The target is the haemolysin-type calcium binding-related domain-containing protein of Simonsiella muelleri.

Target sequence: MCLNLLLLPLMPTVYRTITGNIFANQLFGGSGNDIIKGLLGNDALNGGLGNDRLEGGLGADTYVFKAGDGHDRLYDSGGNDTLRLKDVSLDRLWFSRDGKNLHIDVLDNGGSVTIENYFTSAKSTHFTINAIEHFQTDGRHLFSSYVNRLLNIMKKFKPTEHVDWNVDMQKQHYLQNNHIEQYWQSIEQY

Starting minibinder: MTVRIRLSDDGDRLFVIVTDDNGNVLLTKEVDLRKGRVTEKESDDVTIVVTVTDNGEITVNVIPKQ

The predicted pose of the binder on its target:
């Protein structure tokens, strides 16, 4: 009998919306599936753990994502904005499209970031005002002008059956074999 | 002026730090969101008003003192 079904009480994950003000804000959501809105000002938005919705608003905003933060969605309204991927090597970043959206997987169960309405249509390579201009890992910087090149490289990946490597390991090897680091600048040069 | 706002992992507490443009800390306060929908905290330099709506939206209004 498999069975004492032990029903532990779920701690409620508090769903919160944090809305900034007209000043520069640094907003941290903690855990839970949060909505964080920067509004005006040059804001830093960190959803923390959970599947968060981040809206930088106007200004030069920074979105912060760390491996394991879940699956976050970014709704950017323009400005000179940055996605900062903390403690993640560039070999773990897999760029793809979902219609008009830019999608970035952090490989090896690191979560993901979707940037809504990055492209003007599902078939276009042109960016909207909602596009994020800067992507940073620790020590490296990617300008949005290279996004379509990375997408073209990564869409050609074909997984194989492999005795030792799962798909994410194959993707990381594929990025190394295609020398994708050449598109990332050292932060010293930036 | 920069306003740093951190929600605790359980969603019950809010930590607020207000600094001026020179980096001087004007206020550091912890707000227990369970104790009410409107909470006022102050320092010698600023007052903050933390509001939680029925749908869980948290705003922080900052009022400098003269």
């Amino acid at each position: 009998m498999c069975l004492n079904l032990l029903l532990l009480p779920l701690m409620p994950t508090v769903y919160r919306t944090i809305t900034g003000n007209i000043f520069a804000n640094q907003l941290f959501g903690g855990s839970g599936n949060d909505i964080i809105k920067g509004l005006l000002g040059n804001d830093a938005l960190n959803g923390g753990l959970g599947n968060d919705r981040l809206e930088g608003g106007l200004g030069a905003d920074t979105y912060v994502f760390k491996a394991g933060d879940g699956h976050d969605r970014l709704y950017d309204s323009g400005g000179n904005d940055t996605l900062r991927l903390k403690d993640v090597s560039l070999d773990r970043l897999w760029f793809s499209r979902d219609g008009k959206n830019l999608h970035i997987d952090v490989l090896d169960n690191g979560g993901s970031v979707t940037i809504e309405n990055y492209f003007t249509s599902a078939k276009s390579t042109h960016f909207t005002i909602n596009a994020i201009e800067h992507f940073q890992t620790d020590g490296r910087h990617l300008f949005s002008s290279y996004v379509n090149r990375l997408l073209n490289i990564m869409k050609k990946f074909k997984p194989t059956e492999h005795v030792d490597w799962n798909v994410d390991m194959q993707k990381q090897h594929y990025l190394q074999n295609n020398h994708i680091e050449q598109y990332w600048q050292s932060i010293e040069q930036y | 002026m920069t306003v740093r706002i951190r929600l605790s992992d359980d969603g019950d507490r809010l930590f607020v730090i207000v600094t001026d443009d020179n980096g001087n800390v004007l206020l550091t306060k912890e707000v227990d969101l369970r104790k009410g929908r409107v909470t006022e905290k102050e320092s010698d330099d600023v007052t903050i008003v933390v509001t939680v709506t029925d749908n869980g939206e948290i705003t922080v209004n900052v009022i400098p003192k003269q």

Every structure and binding effect here is a computed prediction, and none comes from an experiment.

We begin with G36E, in a binder loop where Gly36 has no lasting contact with the target. With G36E introduced, predicted affinity rises, and this design becomes the current lead. Glu36 makes no lasting contact either, but binder Leu33 now rests on target Arg16 and binder Pro64 on target Phe23. Target Thr19 trades its hydrogen bond with binder Glu57 for a backbone bond with binder Val60. The benefit looks indirect, perhaps because the loop is less flexible without glycine.

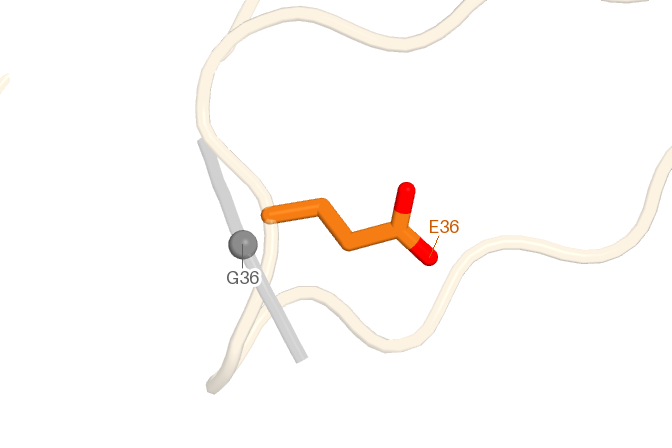
G36E, with no target residue close enough to draw; close-ups show old side chains in gray, new ones in orange and target residues in blue. Only one of the repeated predictions is pictured each time, with dashes for its possible hydrogen bonds; only those that persist from model to model count as bonds in the text.

Next is L7Y, in the binder's first strand. Leu7 nestles against target Arg16, Ile18 and Gly29 and shares a backbone hydrogen bond with Phe28. Bottom line on L7Y: much poorer predicted binding. The model cannot place this variant with confidence, possibly because tyrosine's rigid ring does not fit the space leucine fills.

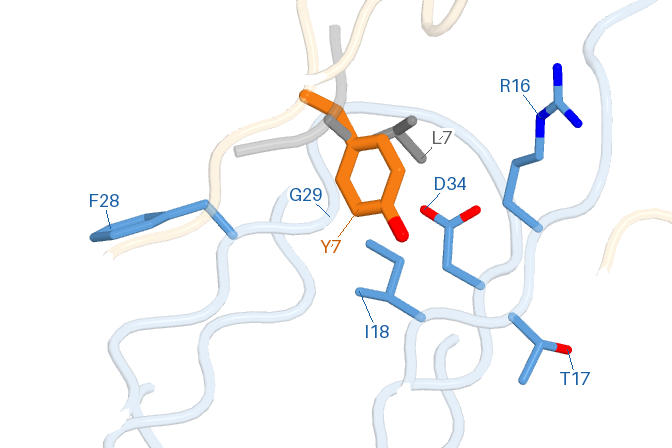
L7Y, overlaid on the earlier pose, with target Arg16, Ile18 and Gly29.

R4A + I58L changes two binder strands. Arg4, in the first, lies against target Gln26 and Phe28. Ile58, in the sixth, touches target Arg16 and Ile18 and pairs its backbone with Thr17 and Thr19. The predicted affinity conferred by R4A + I58L trails that of the current lead. Ala4 only grazes Gln26, while Leu58 keeps the backbone bonds and Ile18 but loses Arg16. Binder Val3 gains a hydrogen bond to target Asn25, and binder Val60 loses its bond to target Thr19. Reduced packing at either edited position could be responsible.

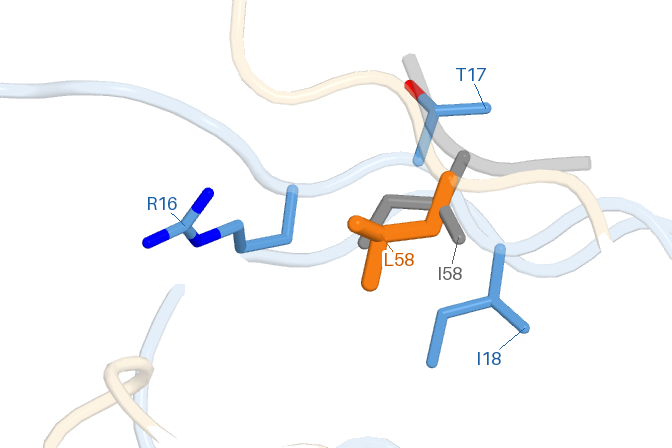
I58L beside target Arg16, Thr17 and Ile18.

I58E puts a negative charge where binder Ile58 meets target Arg16 and Ile18. Our model estimates that I58E sharply diminishes binding, and it finds no reliable pose. A neighboring arginine might seem to invite glutamate, but this site probably depends on close nonpolar packing against Ile18, which a carboxylate cannot supply.

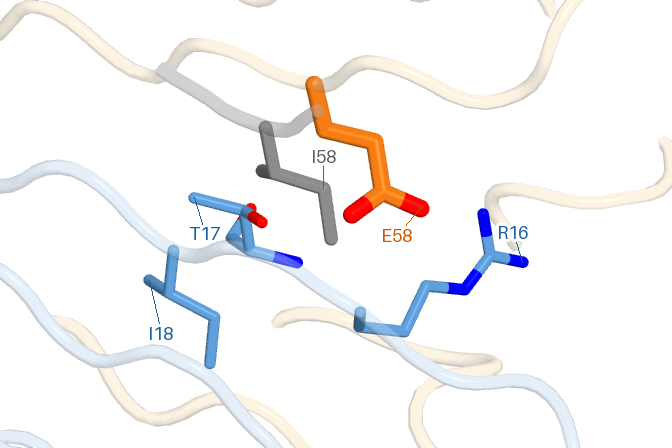
I58E, overlaid on the earlier pose, with target Arg16, Thr17 and Ile18.

In I5N + D12W, binder Ile5 starts out touching target Leu27 and forming backbone bonds with Gln26 and Phe28, while binder Asp12, in a loop, just brushes target Arg16. Should the binder carry I5N + D12W, its affinity is expected to fall steeply. The complex becomes uncertain. A polar asparagine seems a poor partner for Leu27, although the bulky tryptophan may contribute too.

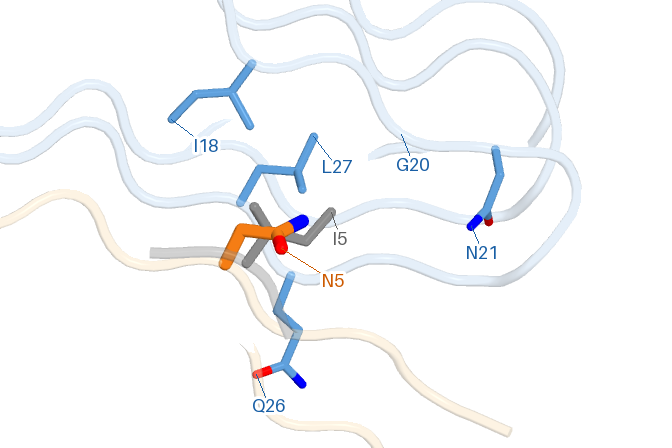
I5N near target Ile18, Gln26 and Leu27.

I5F + L7V enlarges the binder side chain on target Leu27 and shrinks the one on target Arg16, Ile18 and Gly29. With I5F + L7V introduced, modelled affinity drops a long way, and no convincing arrangement emerges. Both new residues are hydrophobic, which suggests that shape also matters along this strand. This step cannot separate their effects.

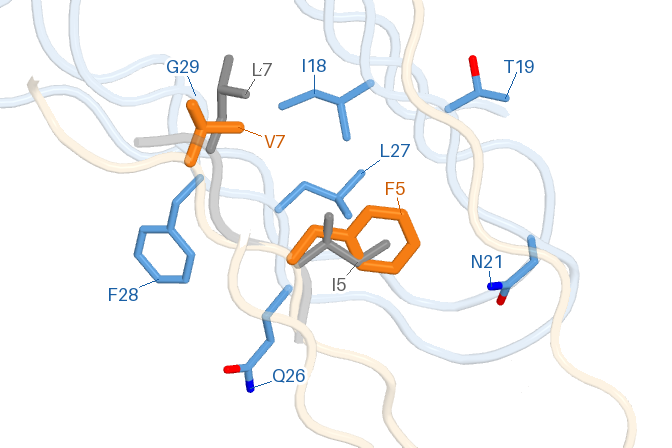
I5F and L7V with target Ile18, Leu27, Phe28 and Gly29.

I58L now comes alone, replacing the binder isoleucine that touches target Arg16 and Ile18. Bottom line on I58L: far poorer predicted binding, without a dependable pose. Leucine is the same size but branches one carbon farther from the backbone, so it may fit less snugly and favor a strand less. The contacts do not explain why the loss was smaller alongside R4A.

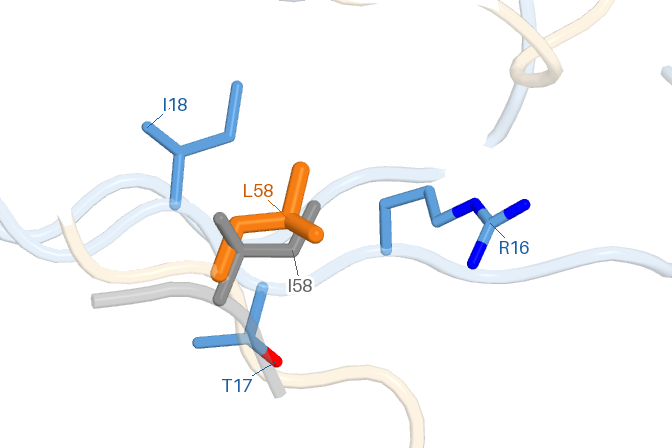
I58L with target Arg16, Thr17 and Ile18.

I5L makes the same swap at binder Ile5, which rests on target Leu27. The computed affinity conferred by I5L falls short of the current lead's. Leu5 retains Leu27 and the backbone bonds to Gln26 and Phe28, and even reaches target Ile18, but binder Val60 loses its backbone bond to target Thr19. The altered shape may be disturbing strand pairing nearby, at a cost the extra contact does not repay.

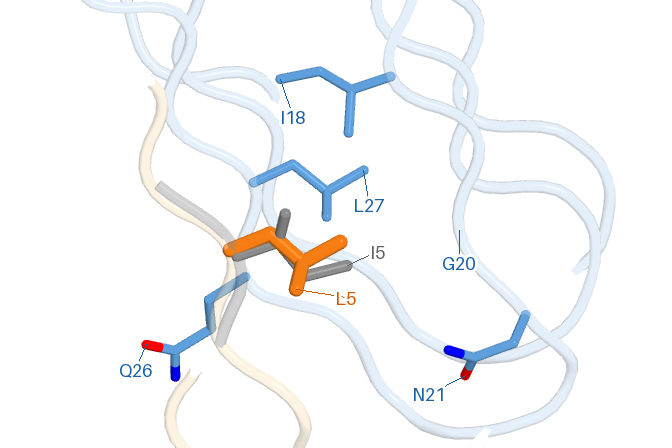
I5L among target Ile18, Asn21, Gln26 and Leu27.

D12N + E40R removes two acids from the binder. Asp12 skims target Arg16, and Glu40, in the fourth strand, has no persistent target contact. Our model estimates that D12N + E40R leaves binding about the same, so the current lead stays. Asn12 lightly touches target Val14 and Arg16, and Arg40 engages nothing consistently. Neither charge appears important, unless the effects cancel.

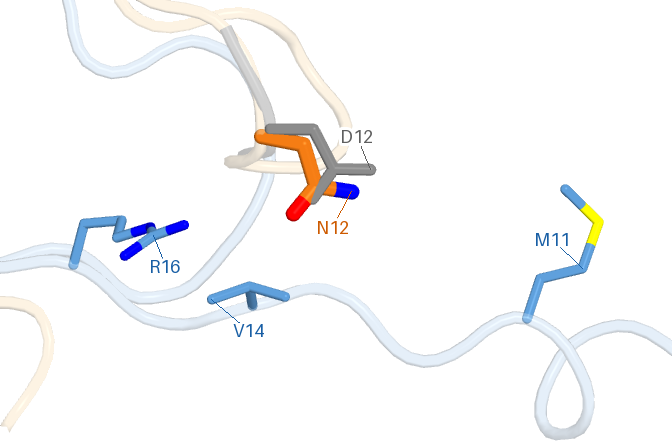
D12N near target Met11, Val14 and Arg16.

D9T alters the loop after the binder's first strand, where Asp9 sits against target Ser31 and, in the starting design, hydrogen bonds to its backbone. Should the binder carry D9T, its predicted affinity will fall heavily. The model no longer settles on a pose. Aspartate often stabilizes turns, and an uncharged, branched threonine may not support the same local geometry.

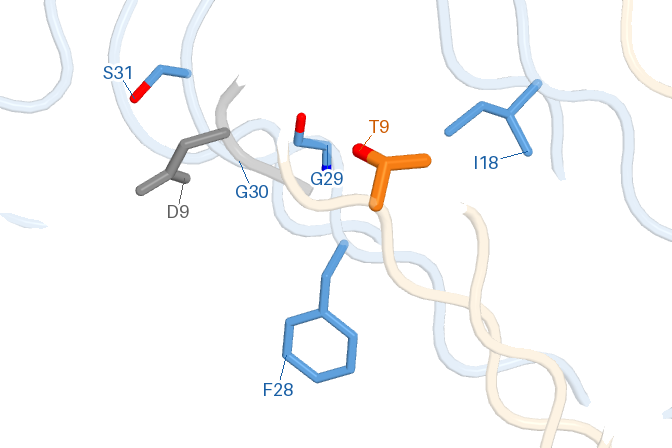
D9T, overlaid on the earlier pose, with target Gly29, Gly30 and Ser31.

M1Y + I58Y places tyrosines at binder Met1, which leans on target Phe23, and binder Ile58, which contacts target Arg16 and Ile18. With M1Y + I58Y introduced, predicted affinity plunges and the binder's placement is unclear. The earlier replacements at position 58 make Tyr58 the likelier cause, though Tyr1 is not tested separately.

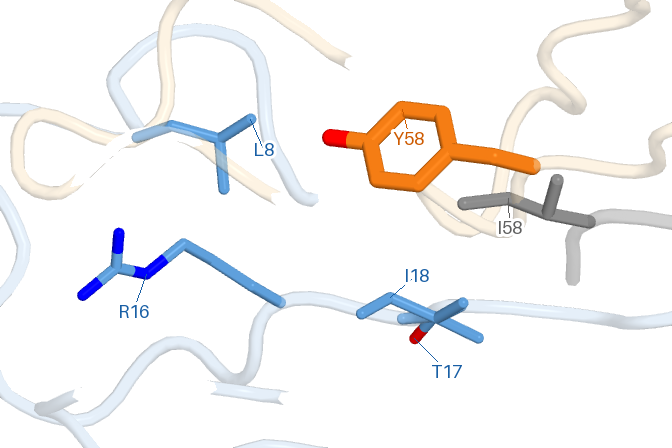
I58Y with target Leu8, Arg16, Thr17 and Ile18.

E57Q + I58W changes adjacent binder residues: Glu57 rests on target Thr17, and Ile58 on Arg16 and Ile18. Bottom line on E57Q + I58W: much weaker modelled binding, with no trustworthy complex. Tryptophan plausibly overfills a site suited to isoleucine, and any effect of the glutamine is hidden.

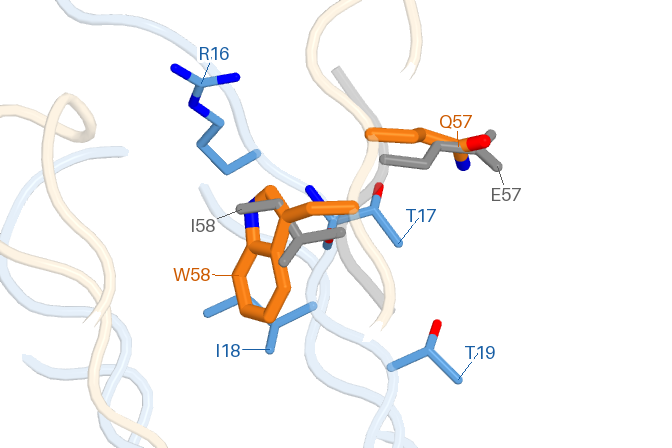
I58W and E57Q, overlaid on the earlier pose, with target Arg16, Thr17, Ile18 and Thr19.

E57M + V62S involves both ends of the binder's sixth strand, with Glu57 against target Thr17 and Val62 against target Phe23. The predicted affinity conferred by E57M + V62S lies far below the current lead's, and the pose is unresolved. Serine offers an aromatic ring little nonpolar surface, which could explain the loss, but methionine may share the blame.

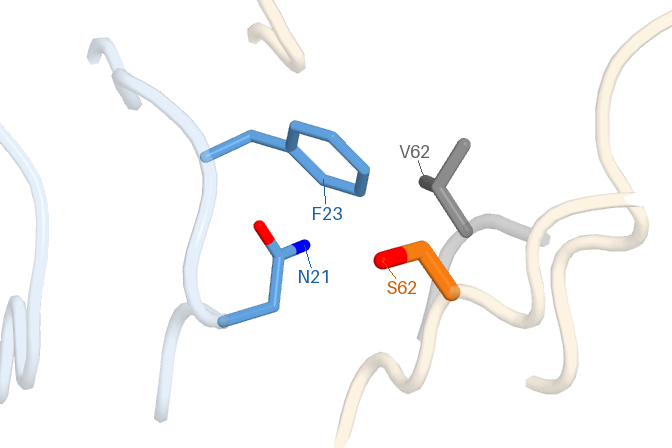
V62S beside target Asn21 and Phe23.

D12N + T47P revisits binder Asp12, at the fringe of target Arg16, and changes Thr47, a fifth-strand residue with no regular target contact. Our model estimates that D12N + T47P greatly diminishes binding, and it cannot position the binder reliably. Since Asn12 was tolerated with E40R, suspicion falls on proline, which lacks the backbone NH used in strand pairing and may disrupt the binder's own sheet.

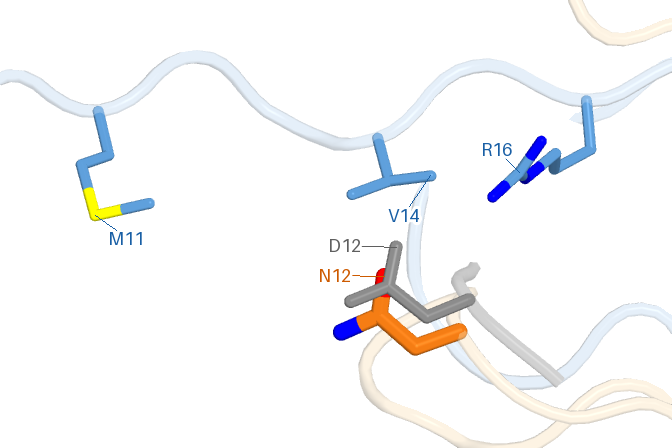
D12N with target Met11, Val14 and Arg16.

In T39V + T59S, binder Thr39 lies in the fourth strand without lasting target contact, and binder Thr59 grazes target Thr19. Should the binder carry T39V + T59S, its affinity is predicted to rise, so this variant becomes the current lead. Val39 still makes no regular contact, and Ser59 still only grazes Thr19. The contacts explain little, and neither replacement can take sole credit.

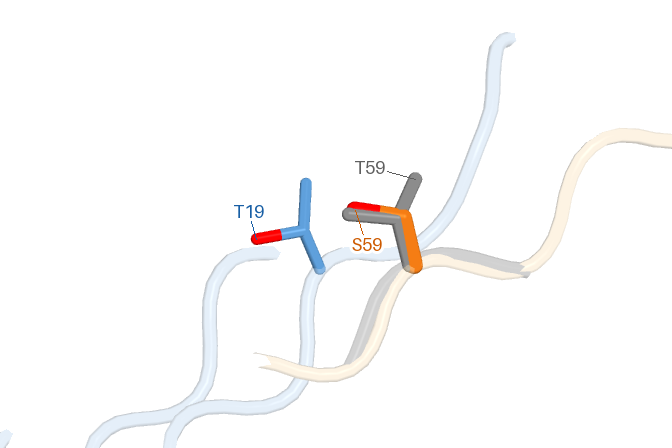
T59S beside target Thr19, with the old binder overlaid on the new pose.

D10E + R37K preserves charge in two binder loops. Asp10 lightly touches target Val14, while Arg37 has no stable partner on the target. With D10E + R37K introduced, computed affinity falls. Glu10 brushes Val14 as before and Lys37 remains uninvolved, so the interface offers no clear reason.

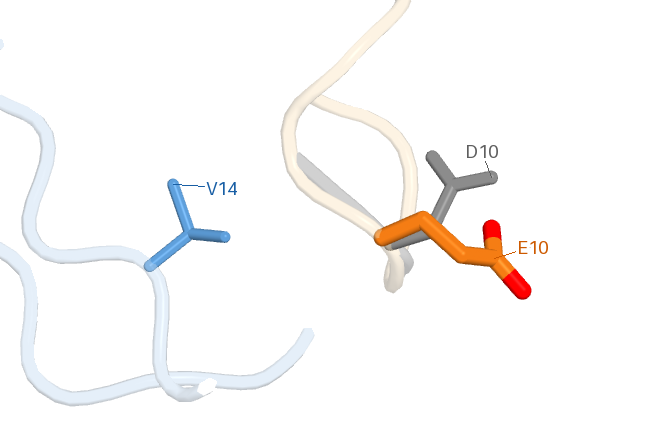
D10E near target Val14.

I17T + V38L changes the binder's second and fourth strands, where neither Ile17 nor Val38 keeps contact with the target. Bottom line on I17T + V38L: improved predicted binding, and the pair joins the current lead. The new residues make no lasting target contact either. Together they may adjust how the binder's own strands pack.

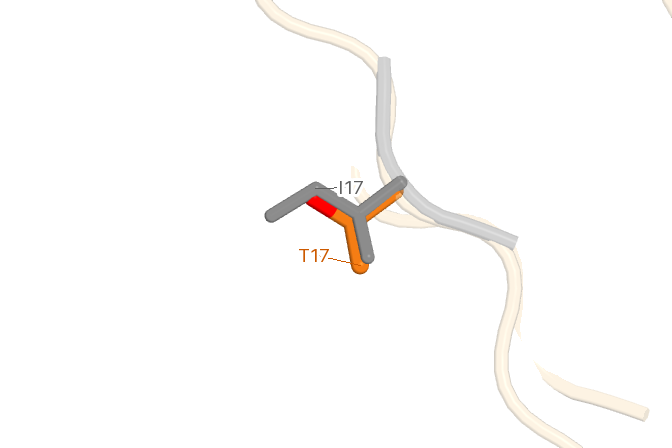
I17T, with no target residue close enough to draw.

V3T + N55K changes binder Val3, whose backbone bonds to target Ala24 and Gln26, and binder Asn55, a loop residue without persistent target contact. The modelled affinity conferred by V3T + N55K trails the current lead's by a wide margin, and the pose is uncertain. Threonine resembles valine in shape but brings a hydroxyl near target Phe23, while losing asparagine could unsettle the loop. Either might be responsible.

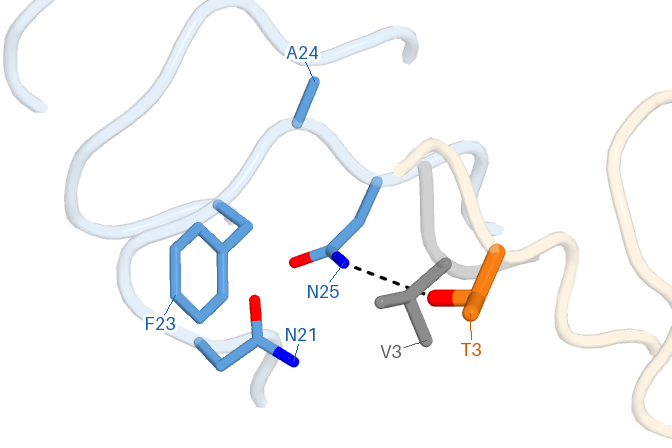
V3T among target Asn21, Phe23, Ala24 and Asn25.

The best design overall carries I17T + G36E + V38L + T39V + T59S. It is predicted to bind far better than the starting design, with a confidently modelled interface.

Final minibinder: MTVRIRLSDDGDRLFVTVTDDNGNVLLTKEVDLRKERLVEKESDDVTIVVTVTDNGEISVNVIPKQ

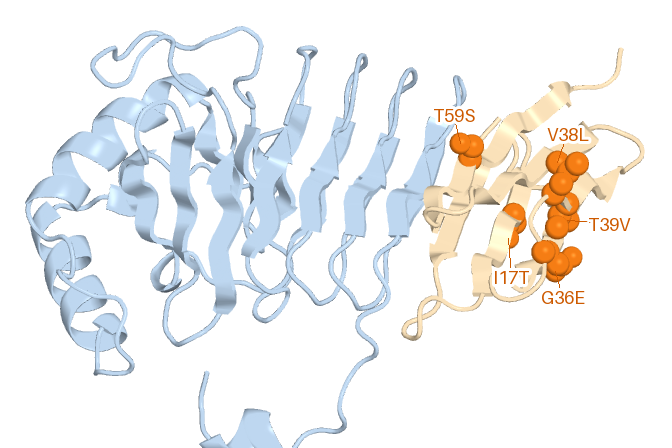
The final complex, with the target in pale blue, the binder in pale orange and side chains changed from the start as orange spheres.

For this target, the predictions favor a binder that pairs two strands with the target's backbone. Binder Val3, Ile5 and Leu7 hydrogen bond along target Ala24, Gln26 and Phe28, while binder Ile58 and Val60 do so along target Thr17, Thr19 and Asn21.

The side chains on those strands appear to need a precise nonpolar fit: isoleucine at position 5 against target Leu27, leucine at 7 against Arg16, Ile18 and Gly29, and isoleucine at 58 against Ile18. Even leucine is disfavored at 5 and 58. The predictions also favor aspartate at binder position 9, beside target Ser31. With less certainty, since they changed only in pairs, they support keeping binder Val3, the long Arg4 across target Gln26 and Phe28, and nonpolar Met1 and Val62 around target Phe23.

Aromatic or polar replacements at the closely packed positions are best avoided, as is proline within the binder's fifth strand. All the predicted gains come from positions that touch the target lightly or not at all, so the predictions favor preserving the contact residues and tuning the scaffold around them.